Mutating a nanobody against a Calditrichota cofactor biosynthesis protein

A methionine, its flexible, oily side chain set in a helix among charged and polar neighbours, marks the surface considered here. It belongs to the target, a dinitrogenase iron-molybdenum cofactor biosynthesis protein from Calditrichota, or possibly one domain of it.

Target sequence: MKIAFSVYGNSWDEQVDIRFGRAKGFFVVDSDTEQTEYLDNRAHIDSKQNAGIETARMLVDHGIQVLITGKVGPKAGKILREADVRIFGGIGYESIREAYQMFKKGLLVEQKELL

The binder is a nanobody with three variable loops, CDR1 to CDR3.

Starting sequence: DVQLVESGGGLVQAGGSLRLSCAASGFTFSRYSMYWGRQAPGKGREWVSGISSRGTNAAYASSVKGRFTISRDNAKNTLYLQMNNLKPEDTALYYCVKYDPPSGSNPNSPSFDEYWGQGTQVTVSS

Every structure and binding effect described here is computed, and none is measured. Numbering runs sequentially along each chain, without an antibody scheme. Mutations are always in the binder and are made on the baseline, the best design so far.

1. Q: The starting nanobody has no reliable placement on the target. What do T56V and A59P in CDR2, with P110H in CDR3, do? A: The design scores below the baseline. It also lacks a reliable placement, so contacts cannot explain the difference.

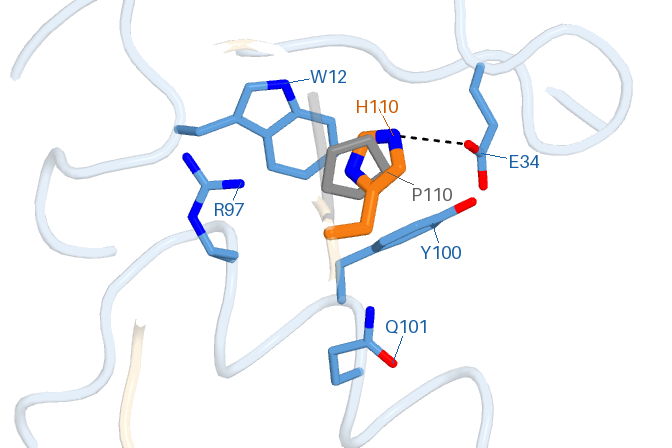
P110H near target W12, E34 and R97, with the old side chain gray, the new one orange and target residues blue. In every panel, a dashed line is a polar contact in that particular model; a bond that most other predictions lack is treated as absent in the text.

2. Q: With no contacts yet established, what follows from R54V in CDR2 and P107S in CDR3? A: The pair is predicted to be helpful and becomes the baseline. V54 rests against target Y93, while S107 grazes target S11, W12, D13 and R97. Valine may suit the aromatic ring, or losing proline may relax CDR3; neither effect is isolated.

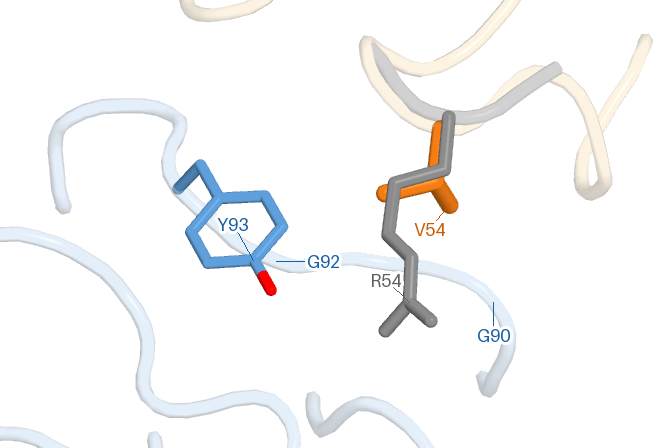
R54V beside target G90, G92 and Y93, with the old binder laid onto the new pose.

3. Q: Binder N57 in CDR2 hydrogen-bonds to the target backbone at G89 and V109. In CDR3, P102 grazes target R97, and F112 lies against R97 and Q101. How do N57L, P102R and F112A fare? A: The design scores far below the baseline and has no dependable pose. Lost aromatic packing or repulsion between arginines could contribute.

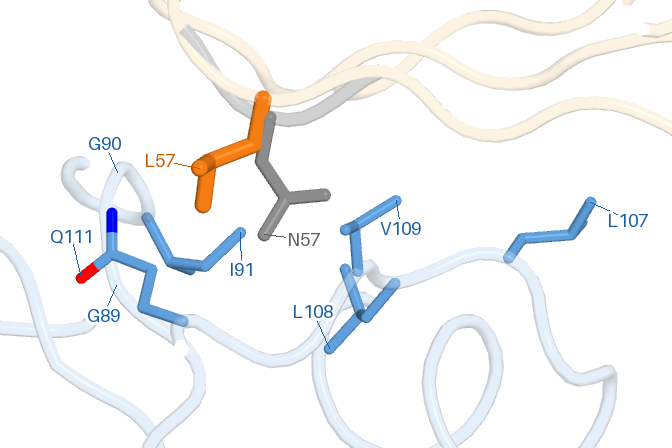
N57L overlaid on the earlier pose, near target G89, I91 and V109.

4. Q: Binder R31 in CDR1 skims target Q15, Y93, E94 and E98. In CDR2, I51 brushes target M102, and S52 hydrogen-bonds to the G90 backbone. What about R31E, I51M and S52G? A: The modelled interaction gets weaker. E31 meets target Y93, but M51 and G52 make only glancing contacts, and binder S33 loses its packing against target E98. Glycine may loosen CDR2.

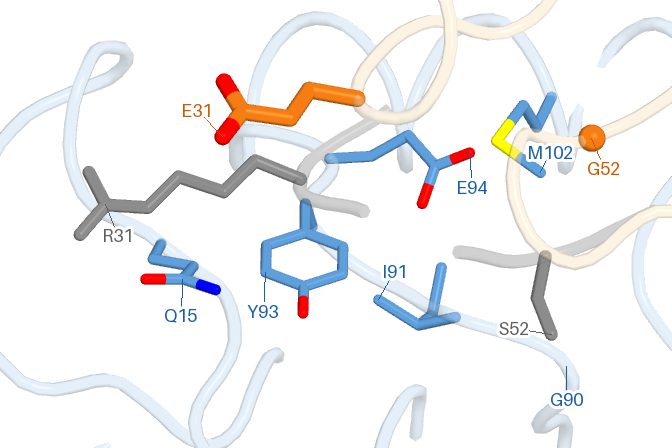
R31E and S52G with target G90, Y93, E94 and M102.

5. Q: Binder S52 bonds to target G90, and binder P102 just reaches target R97. What do S52D and P102R do? A: By the model, binding becomes much less likely, and no clear placement emerges. Aspartate cannot donate serine's hydrogen bond, which may matter, but P102R could also be responsible.

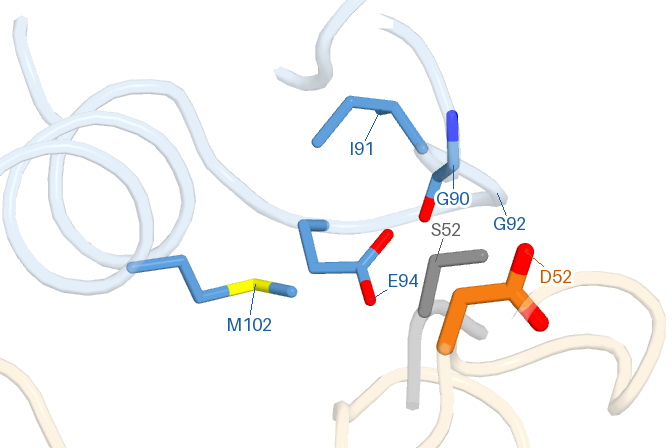
S52D near target G90, E94 and M102.

6. Q: Binder Y35 in CDR1 lies against target M102 and L107, binder N57 holds the target backbone, and the backbone of S111 in CDR3 bonds to target R97. How do Y35F, N57D and S111G compare? A: Together they are predicted to be very harmful. The pose becomes uncertain, perhaps because aspartate brings charge against the target backbone or glycine makes CDR3 too mobile.

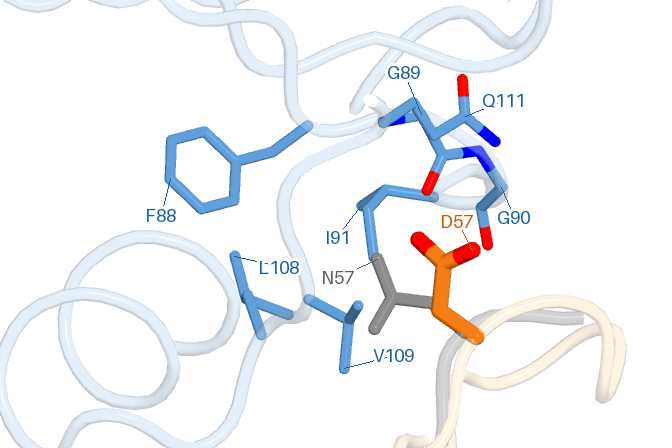
N57D overlaid on the earlier pose, near target G89, L108 and V109.

7. Q: Binder S30 in CDR1 and G50 in CDR2 lightly touch target Y93 and L107, respectively, while E114 in CDR3 forms a salt bridge with target K105. What follows from S30N, G50S and E114K? A: The design scores far below the baseline, with no settled pose. Charge reversal is a plausible cause, since it would set lysine against lysine.

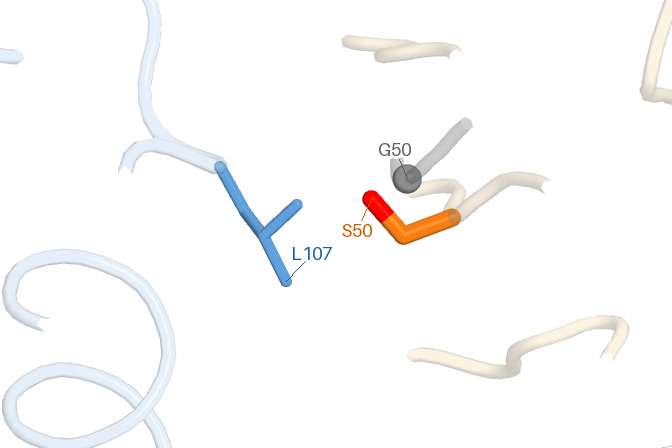
G50S beside target L107.

8. Q: Binder A59 rests on target L107. In CDR3, Y99 meets target Q101 and K105, and F112 meets target R97 and Q101. What do A59K, Y99R and F112V do? A: The modelled interaction gets much weaker, and the placement is unreliable. Added positive charges may suit neither the target's leucine nor its lysine.

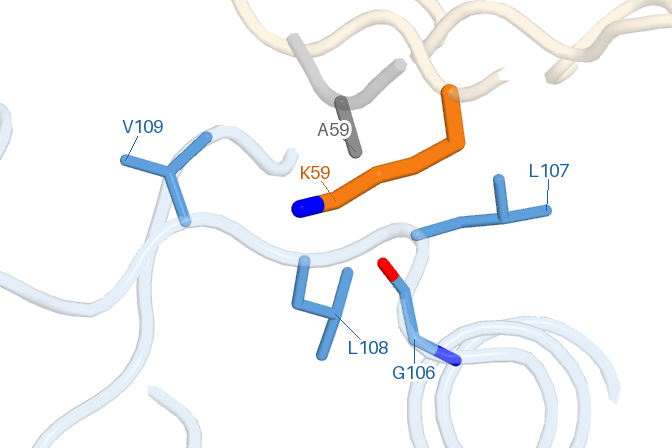
A59K near target L107, L108 and V109.

9. Q: Binder S53 in CDR2 hydrogen-bonds to target G92 and E94, binder N57 bonds to target G89 and V109, and binder Y99 covers target Q101 and K105. How do S53A, N57L and Y99D fare? A: The design scores above the baseline and replaces it. The pose shifts: L57 nestles against target I91, E94 and M102, the A53 backbone bonds to target E98, and D99 grazes target Q101. Binder T56 gains a hydrogen bond to target E94, and binder P110 reaches target E34. Leucine plausibly suits its partly oily new surroundings, though design 3 shows that it does not guarantee a gain.

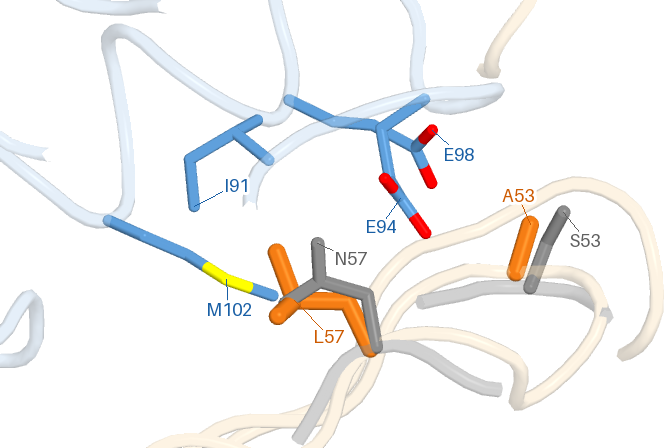
N57L and S53A with target I91, E94, E98 and M102, the old binder laid onto the new pose.

10. Q: Binder G50 skims target M102 and L107. In CDR3, the S109 backbone bonds to target R97, and F112 leans on target Q101. What about G50L, S109L and F112Y? A: The model makes binding much less likely and finds no dependable pose. All three side chains grow, so crowding is possible.

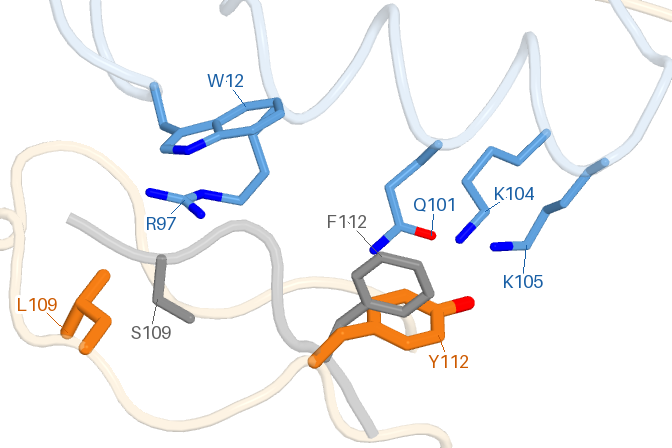
F112Y and S109L overlaid on the earlier pose, near target W12, R97 and Q101.

11. Q: Binder L57 contacts target I91, E94 and M102. In CDR3, S103 brushes target S95 and E98, and F112 meets target Q101. What follows from L57F, S103G and F112Y? A: The set is predicted to be very harmful, leaving the placement unresolved. A rigid ring may not fit where leucine does, although F112Y, shared with design 10, is also suspect.

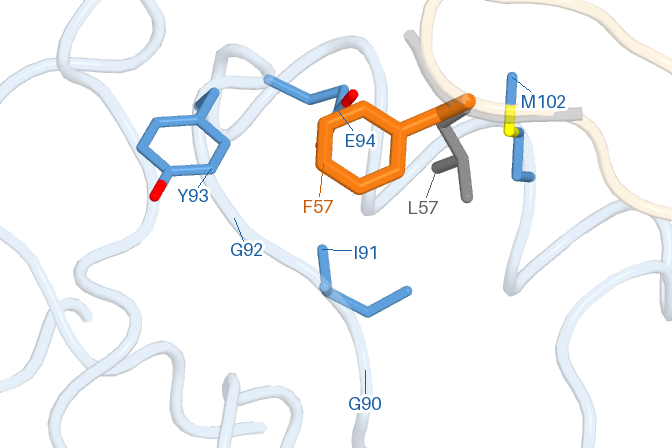
L57F overlaid on the earlier pose, near target I91, E94 and M102.

12. Q: Binder Y35 lies against target M102, K105 and L107, binder V54 now has no steady partner, and binder A59 touches target L107. What do Y35F, V54R and A59V do? A: The modelled interaction gets stronger, giving a new baseline with the original R54 restored. F35 adds target Q101 to its contacts, V59 spans target M102 and L107, and R54 stays unengaged. Better nonpolar packing probably outweighs the losses, which include binder L57's contact with target I91.

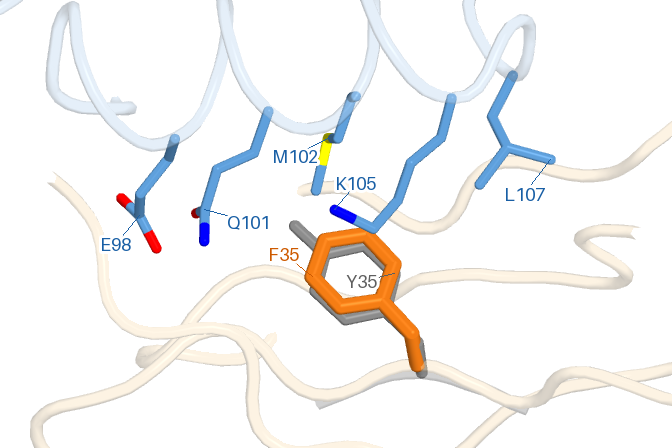
Y35F among target Q101, M102, K105 and L107.

13. Q: The backbone of binder A53 bonds to target E98, binder V59 spans target M102 and L107, and binder P110 rests on target E34. How do A53G, V59Y and P110D compare? A: The design scores far below the baseline. Y59 packs widely and hydrogen-bonds to target G92 and E98, but G53 loses the backbone bond and binder L57 leaves target M102. D110 only grazes the like-charged target E34. Tyrosine's gains apparently fail to repay these losses.

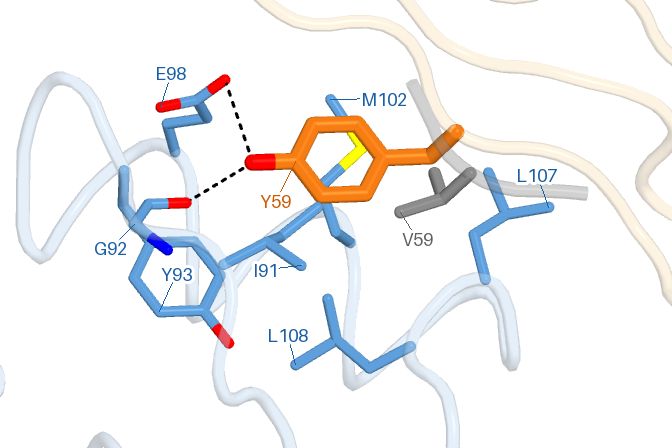
V59Y with target G92, E98, M102 and L107.

14. Q: Binder S52 now skims target E94, E98 and M102, while binder L57 presses against target E94 and M102. What about S52R and L57A? A: Binding is much less likely, by the model. R52 forms a salt bridge with target E98, but binder S33 and A53 lose their bonds to it. A57 has no steady contact, and binder F35 leaves target M102. Uncovering the methionine and displacing those bonds probably both cost.

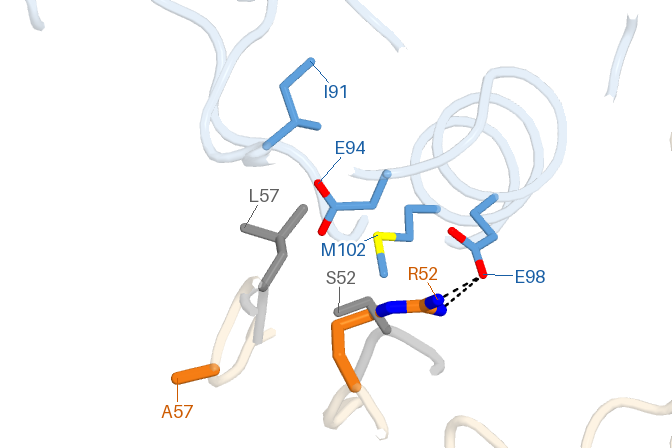
S52R and L57A near target E94, E98 and M102.

15. Q: Binder S52 makes only light contacts, binder D99 now has a salt bridge with target K105 and a backbone bond to Q101, and P101 in CDR3 grazes target R97. What do S52L, D99T and P101D do? A: They are predicted to be harmful. L52 meets target Y93 and E98, T99 bonds to target Q101, and D101 pairs with target R97. However, the K105 bridge disappears, as do the hydrogen bonds from binder A53 and T56. Bulk at position 52 may displace CDR2.

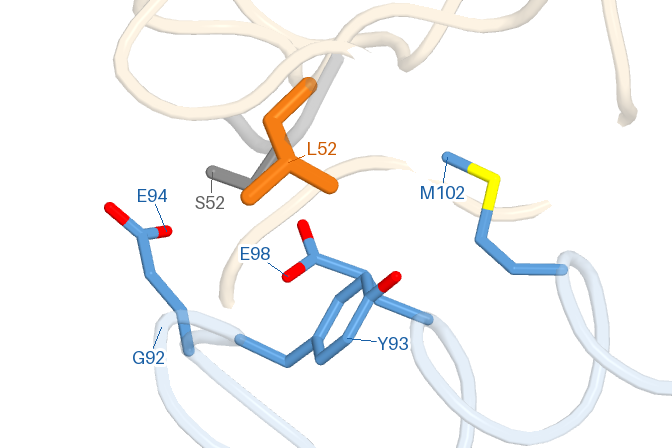
S52L beside target Y93, E94 and E98.

16. Q: Binder F35 covers target Q101, M102, K105 and L107, while binder S52 brushes target E94, E98 and M102. How do F35V and S52A fare? A: The modelled interaction gets much weaker, and no trustworthy pose remains. Valine is probably too short to replace the ring, though S52A may contribute.

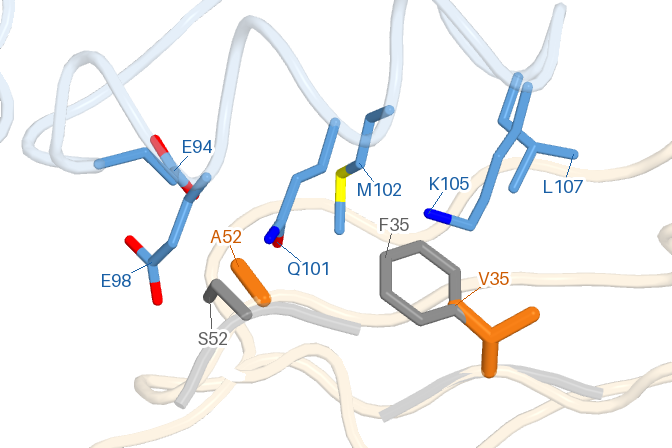
F35V and S52A with target E98, Q101, M102, K105 and L107.

17. Q: Binder F35 and L57 share target M102, and binder S109 now just reaches target E34. What follows from F35S, L57Q and S109Y? A: The design scores far below the baseline and cannot be placed reliably. Making two nonpolar contact residues polar is a likely reason, with the added tyrosine's effect unknown.

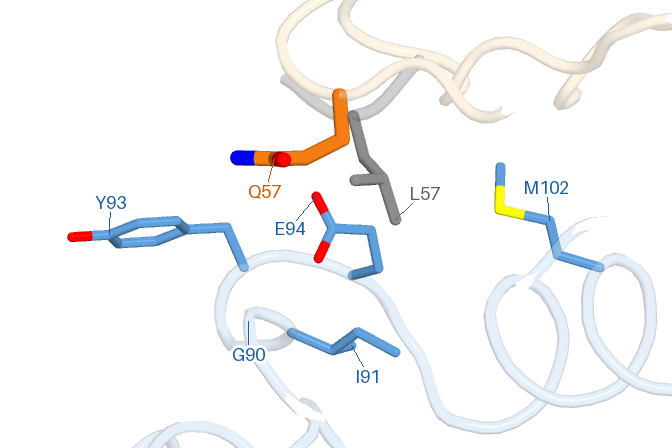
L57Q overlaid on the earlier pose, near target I91, E94 and M102.

Design 12 is the best overall, carrying Y35F, S53A, N57L, A59V, Y99D and P107S. It scores far above the start, and its predicted interface is moderately confident.

Final sequence: DVQLVESGGGLVQAGGSLRLSCAASGFTFSRYSMFWGRQAPGKGREWVSGISARGTLAVYASSVKGRFTISRDNAKNTLYLQMNNLKPEDTALYYCVKDDPPSGSNSNSPSFDEYWGQGTQVTVSS

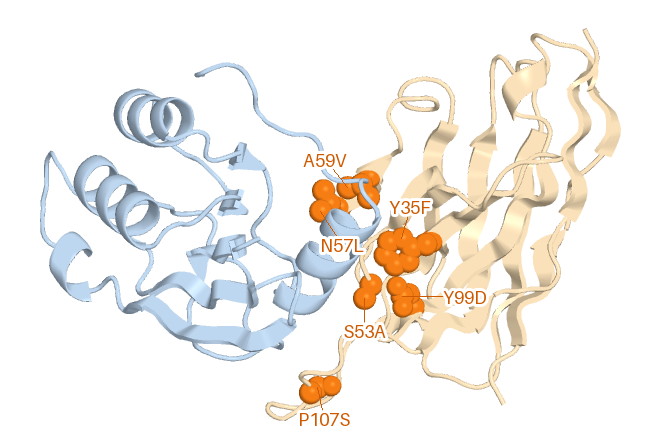
The final complex, with the target pale blue, the binder pale orange and side chains that differ from the start as orange spheres.

The predictions favor a nonpolar cover over target M102 and L107: an aromatic ring at binder position 35, leucine at 57 and a compact valine at 59, with framework W47 against target K105 and L107. Polar contacts surround this patch. Binder S33 and the A53 backbone bond to target E98, the binder's T56 bonds to target E94, and its acidic D99 pairs with target K105. Binder P110 and F112 add packing against target E34 and Q101, respectively.

Because the mutations come in groups, individual preferences remain inferences. On that footing, the predictions favor keeping serine at binder position 52 and phenylalanine at 112. They disfavor small side chains at 35, replacing the leucine at 57, bulky residues at 52 or 59, and positive charge facing target R97 or K105.